User: The target is a chemotaxis phosphatase CheX-like domain-containing protein from Nautiliaceae.

Target sequence: MFNIIKEAVKNFMDSIEAKADECNEELGNGFVSKIAITGDENYDIYIIVPHEKLSYIANYYFGDDDYDTEDLTKEIANQIIGNAKIIAAEKNINFDISVPEFLGEFDKNIEYDDMLSFKFNGDKCFYILFKGK

Starting nanobody: EVQLVESGGGLVQPGGSLRLSCTTSTSGVFIYPRGWYRQAPGKQRELVASITSLEITKYADSMKGRFTISRDNARNTVFLEMNNLTTEDTAVYYCNAKVFGASRGPQDYWGQGTQVTVSS

Folding the sequences together gives this model.
């Protein structure tokens, strides 16, 4: 599952003409969306988008920076996890994904078993937290 | 590779309505952003409307309130409902998909276009 999400992240970054850099920062603030996956893989997945990166992404999706924060945050999560479902299916790993749930600002009380992080164009990292079910 | 096929264009009188459709035989396109663009003679291709996988829509200012984009993911189809048409809406209309996941970067796929002509 972890490597499948890494590939989906690369595809997301390509879609906004960005290259992912390693993130060495502590788990930081951002807007959070939750997606549940069920089937061959069973996780709650939390996607944390740094506040400062939303305008850049909106310009690629919409051609301007006129966006609703909740809608755009959920769309980013759906793009990544939706692409992961397609990649997984090519490897005979099948699961359903939930509609993203917007949780607002990052809450340090979110429990997780594993983490993937990445950044582009300087500082501020994205985080993807995995909680097994 | 994604192949997009537009339909529903034609000749219509001012004040009339048309519904454009864009279909694809490629499964899995349902997660990608889609859009409608148009190009009038001698002009650059311009965005008309876009729709995300979660059905978040945007419209060019001049189309706002007259045009509606929607999608049917089960049928891999995107629609553009056009109402209160004027002669300024005369153009070739193209559908688009922004597909990710190729070993190369992201790719825009375009249909061949469907002509819309608004004339008395």
């Amino acid at each position: 599952m972890f490597n499948i999400i890494k590939e989906a992240v690369k595809n997301f970054m390509d879609s906004i003409e960005a290259k992912a850099d390693e993130c060495n920062e502590e788990l930081g603030n951002g807007f959070v969306s939750k997606i549940a996956i069920t089937g061959d893989e069973n996780y709650d997945i939390y996607i944390i988008v740094p506040h400062e990166k939303l305008s850049y992404i909106a310009n690629y999706y919409f051609g301007d920076d006129d966006y609703d924060t909740e809608d755009l945050t959920k769309e980013i999560a759906n793009q990544i996890i939706g692409n992961a479902k397609i990649i997984a299916a090519e490897k005979n790993i099948n699961f359903d994904i939930s509609v993203p749930e917007f949780l607002g600002e990052f809450d340090k009380n979110i429990e997780y078993d594993d983490m993937l992080s990445f950044k582009f164009n300087g500082d501020k990292c994205f985080y993807i937290l995995f909680k097994g079910k | 590779e994604v192949q997009l096929v537009e339909s529903g264009g034609g000749l219509v009188q001012p004040g009339g309505s048309l519904r454009l459709s864009c279909t694809t035989s490629t499964s899995g396109v349902f997660i990608y952003p889609r859009g409608w663009y148009r190009q009038a003679p001698g002009k650059q291709r311009e965005l008309v409307a876009s729709i995300t996988s979660l059905e978040i829509t945007k419209y060019a200012d001049s189309m706002k309130g007259r045009f509606t984009i929607s999608r049917d993911n089960a049928r891999n189809t995107v629609f553009l409902e056009m109402n209160n048409l004027t002669t300024e809406d005369t153009a070739v209309y193209y559908c688009n998909a922004k597909v990710f996941g190729a070993s190369r970067g992201p790719q825009d796929y375009w249909g061949q276009g469907t002509q819309v002509t608004v004339s008395s």

All structures and binding effects here are computed, not measured.

Numbering each chain sequentially, what happens with glutamate in place of the binder's Tyr32?

Reply: This CDR1 tyrosine only grazes the target's Asn83 and Ile86. Predicted affinity falls with the swap, and the variant cannot be placed reliably on the target. Such light contacts explain little, though a charge may be poorly tolerated here.

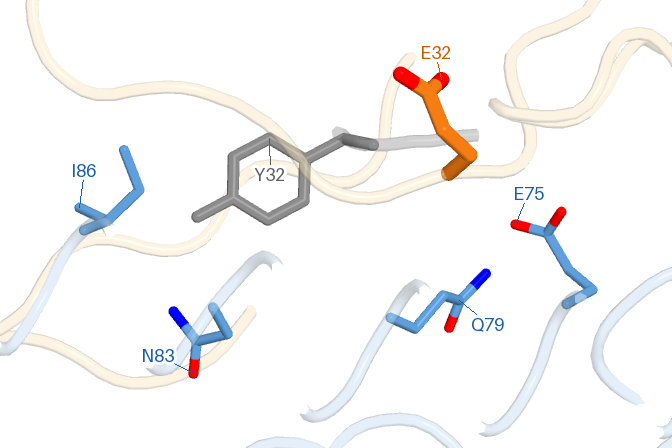
Glutamate (orange) in place of Tyr32 (gray), with target Glu75, Gln79, Asn83 and Ile86 (blue). Only one of the repeated predictions is pictured each time, with dashes for its possible hydrogen bonds; the discussion ignores those that don't recur across predictions.

User: What about glycine in place of Glu55?

Reply: Glu55, in CDR2, has no lasting contact with the target. Predicted affinity rises, making this the best design so far. Glycine makes no steady contact either, and binder Ile31 loses its backbone hydrogen bond to target Gln79. Removing a negative charge near an acidic target patch may help, as may a more flexible loop.

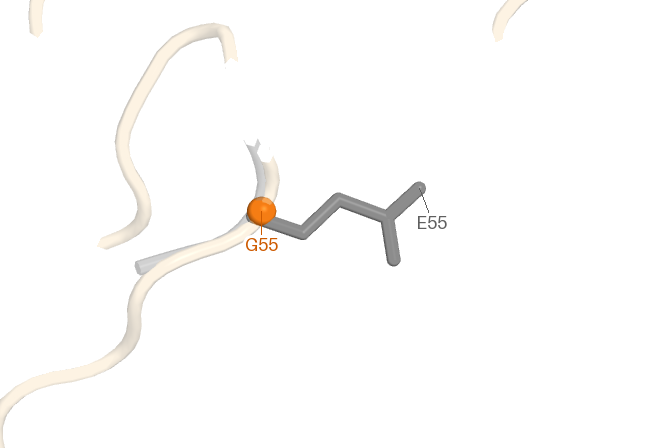
Glycine in place of Glu55, with no target residue near enough to show.

User: And leucine in place of Phe100?

Reply: Phe100, in CDR3, rests against target Ser15 and Asn83. Predicted affinity is about unchanged, so phenylalanine stays. Leucine keeps the Asn83 contact and exchanges Ser15 for target Asn11, apparently an even trade.

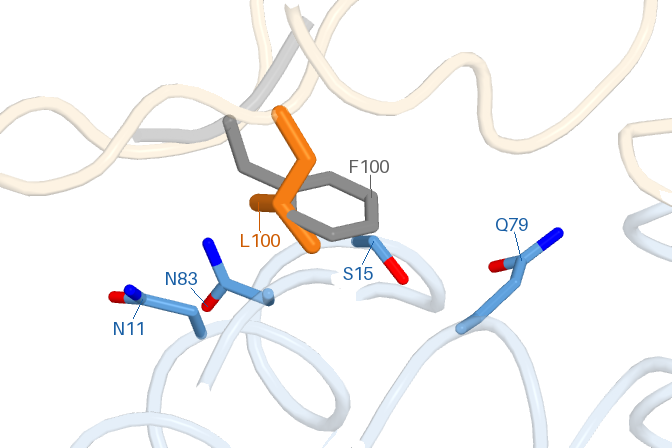
Leucine in place of Phe100, with target Asn11, Ser15, Gln79 and Asn83.

User: What does valine do in place of Leu54?

Reply: This CDR2 leucine nestles against target Lys74, Glu75, Asn78 and Pro100, and its backbone hydrogen-bonds to Glu75. With valine, predicted affinity falls. No dependable binding arrangement emerges; the shorter, beta-branched side chain may fill the site poorly.

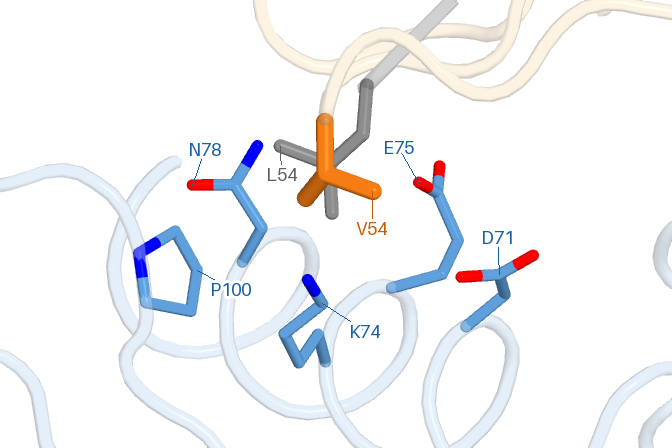
Valine in place of Leu54, with target Asp71, Lys74, Glu75, Asn78 and Pro100.

User: And arginine in place of Leu54?

Reply: The leucine occupies that same site between target Lys74, Glu75, Asn78 and Pro100. Predicted affinity falls sharply, and the variant's placement is uncertain. Despite nearby Glu75, the site probably favors nonpolar packing, and Lys74 could repel a positive charge.

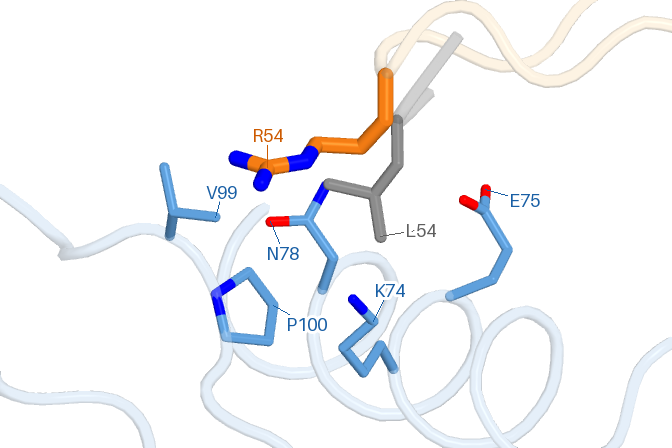
Arginine in place of Leu54, overlaid on the earlier pose, with target Lys74, Glu75, Asn78 and Pro100.

User: How about glutamate in place of Phe30?

Reply: Phe30, in CDR1, lies against target Gln79 and Gly82. The swap brings a fall in predicted affinity. Glutamate finds no stable partner, and binder Pro106 leaves target Asp14, although binder Phe100 reaches Gln79. The ring likely covers the helix surface exposed at Gly82 better than a carboxylate can.

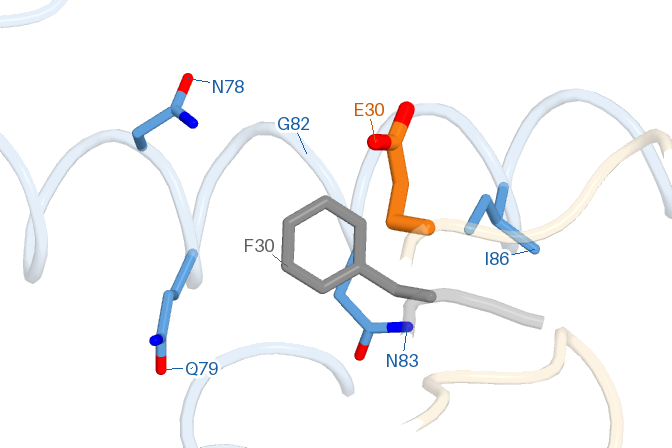
Glutamate in place of Phe30, with target Asn78, Gln79, Gly82, Asn83 and Ile86.

User: What happens with phenylalanine in place of Leu54?

Reply: Leucine touches target Lys74, Glu75, Asn78 and Pro100. Predicted affinity holds about level, and leucine stays. The ring keeps those neighbors but loses the backbone hydrogen bond. Binder Thr52 shifts from target Glu75 to Asp71, binder Ser53 loses its bond to Asn78, and binder Phe100 reaches target Gln79. Gains and losses seem to cancel.

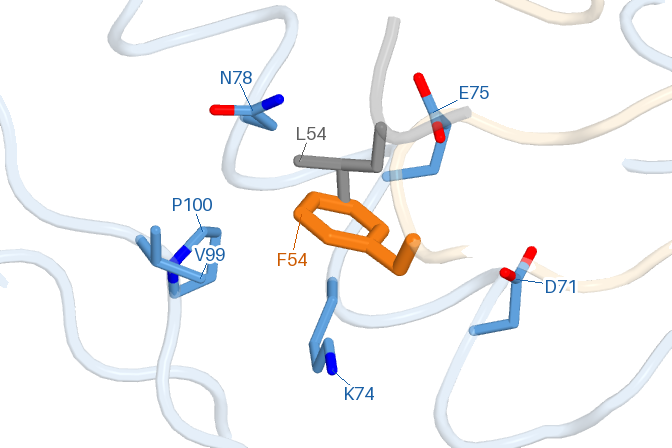
Phenylalanine in place of Leu54, with target Asp71, Lys74, Glu75, Asn78 and Pro100.

User: And leucine in place of Pro33?

Reply: Pro33, in CDR1, makes no consistent target contact. Predicted affinity rises sharply, and this becomes the best design so far. Leucine has no steady contact either, but binder Tyr32, Ile56 and Phe100 gain contacts with target Ser15, Glu75 and Phe12, respectively. Removing proline's backbone constraint may let the loops settle better.

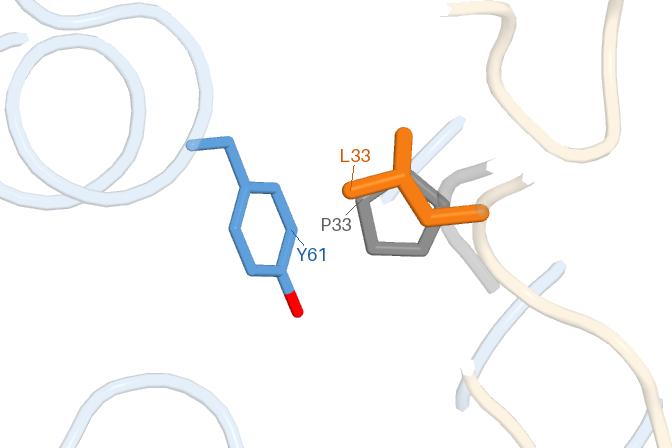
Leucine in place of Pro33, with target Tyr61.

User: What about lysine in place of Leu54?

Reply: Leucine still sits against target Lys74, Glu75, Asn78 and Pro100. There is a steep fall in predicted affinity, with no trustworthy bound structure. As with arginine, a long, charged side chain seems ill-suited to this site.

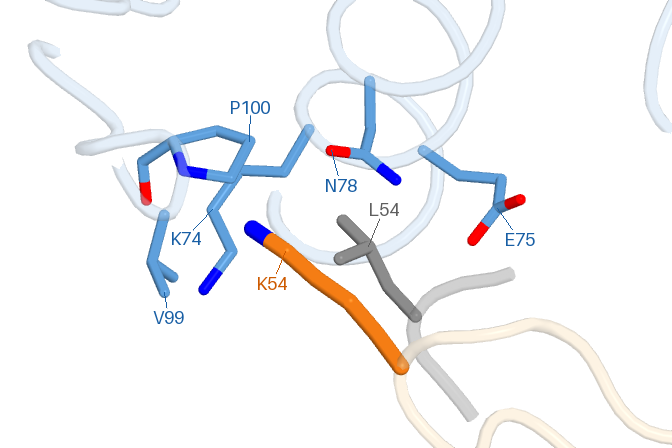
Lysine in place of Leu54, overlaid on the earlier pose, with target Lys74, Glu75, Asn78 and Pro100.

User: And tyrosine in place of Ser53?

Reply: This CDR2 serine hydrogen-bonds to target Glu75 and Asn78 through its hydroxyl, and to Glu75 through its backbone. Predicted affinity falls. Only the backbone bond survives, probably because tyrosine holds its hydroxyl too far out.

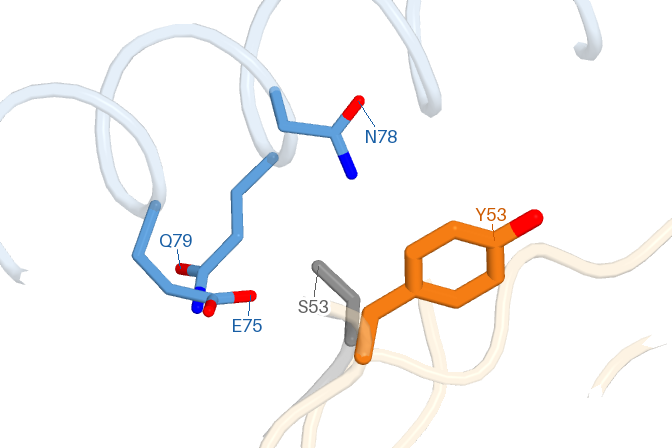
Tyrosine in place of Ser53, with target Glu75, Asn78 and Gln79.

User: What does threonine do in place of Arg104?

Reply: Arg104, in CDR3, just brushes target Asn11. Predicted affinity hardly moves, so arginine stays. Threonine touches Asn11 just as lightly, suggesting that this side chain contributes little.

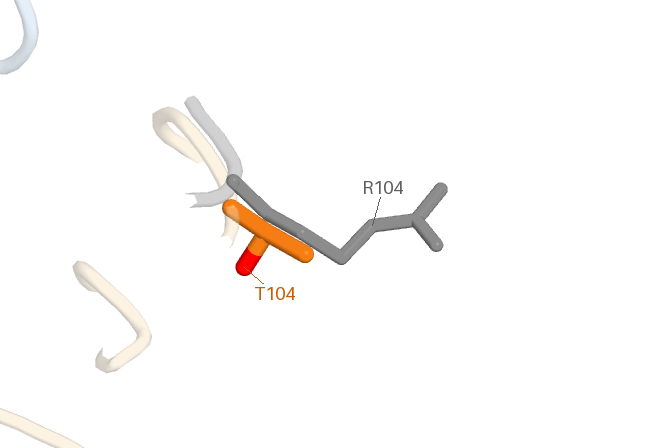
Threonine in place of Arg104, with no target residue near enough to show.

User: What about leucine in place of Phe100 on the current design?

Reply: Phe100 now contacts target Asn11, Phe12, Ser15, Gln79 and Asn83. Predicted affinity rises, giving a new best design so far. Leucine keeps Asn11, Gln79 and Asn83, while binder Leu33 now reaches target Tyr61. This swap was neutral alongside Pro33, so the smaller side chain may help by letting Leu33 settle against the target.

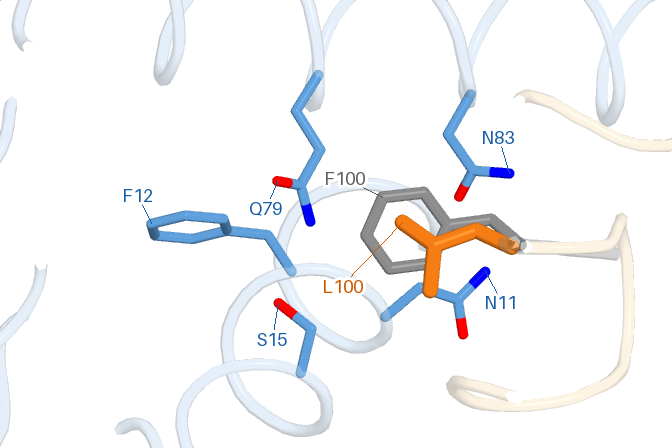
Leucine in place of Phe100, with target Asn11, Phe12, Ser15, Gln79 and Asn83.

User: And histidine in place of Tyr32?

Reply: Tyr32 now leans on target Ser15 and Gln79. Here predicted affinity falls. Histidine touches target Tyr61 and Gln79 and adds a backbone hydrogen bond to Gln79. However, binder Phe30, Leu33 and Leu100 lose target Asn78, Tyr61 and Gln79, respectively, which probably outweighs the new bond.

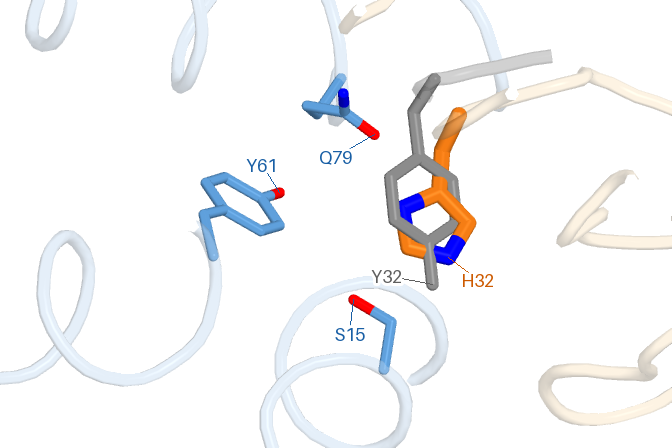
Histidine in place of Tyr32, with target Ser15, Tyr61 and Gln79.

User: How about histidine in place of Leu100?

Reply: Leu100 fits against target Asn11, Gln79 and Asn83. Predicted affinity falls for this variant. Histidine keeps Asn11 and Asn83 but loses Gln79. Binder Tyr32 replaces Leu33 against target Tyr61, and binder Phe30 loses target Asn78. A polar ring may disturb the packing shared by CDR1 and CDR3.

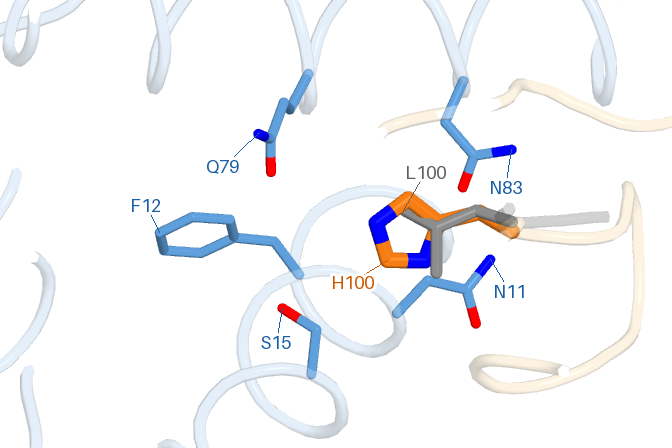
Histidine in place of Leu100, with target Asn11, Phe12, Ser15, Gln79 and Asn83.

User: And phenylalanine in place of Leu54 on the current design?

Reply: Leucine retains its contacts with target Lys74, Glu75, Asn78 and Pro100. Predicted affinity falls sharply. The ring keeps all of these and adds target Val99, but binder Ser53 loses its side-chain bond to Glu75, and binder Tyr32 leaves target Ser15. With Leu33 and Leu100 present, the interface may be less able to accommodate bulk it tolerated earlier.

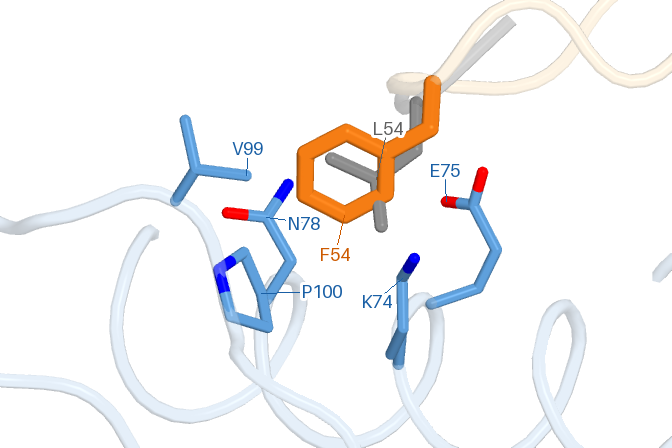
Phenylalanine in place of Leu54, with target Lys74, Glu75, Asn78, Val99 and Pro100.

User: Which design is best overall, and what does this target want?

Reply: The best carries glycine in place of Glu55 and leucine in place of both Pro33 and Phe100. Its predicted affinity is far above the starting design's, and its interface is modelled with confidence.

Final sequence: EVQLVESGGGLVQPGGSLRLSCTTSTSGVFIYLRGWYRQAPGKQRELVASITSLGITKYADSMKGRFTISRDNARNTVFLEMNNLTTEDTAVYYCNAKVLGASRGPQDYWGQGTQVTVSS

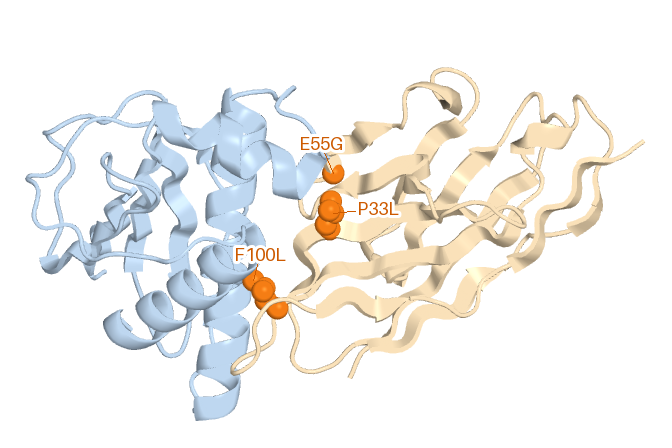
The final complex, with the target pale blue, the binder pale orange and the changed side chains as orange spheres.

The predictions favor a CDR2 built around target Glu75, with small hydroxyl side chains at binder 52 and 53 for hydrogen bonds and leucine at 54 for packing. Binder Ile56 and Lys58 rest on target Phe62, and Lys58 forms a salt bridge with target Asp64, though no swap tests binder 52, 56 or 58.

They also favor phenylalanine at binder 30, tyrosine at 32 and leucine at 100 around target Gln79, together with leucine at 33 against target Tyr61 and glycine at 55. In CDR3, the backbone of Gly101 bonds to target Asn11 and Asn83, while Ala102 and Pro106 add packing.

For predicted affinity, avoid positive charge, valine or phenylalanine at binder 54, tyrosine at 53, glutamate at 30 or 32, and histidine at 32 or 100. Recheck neutral swaps whenever the surrounding loops change.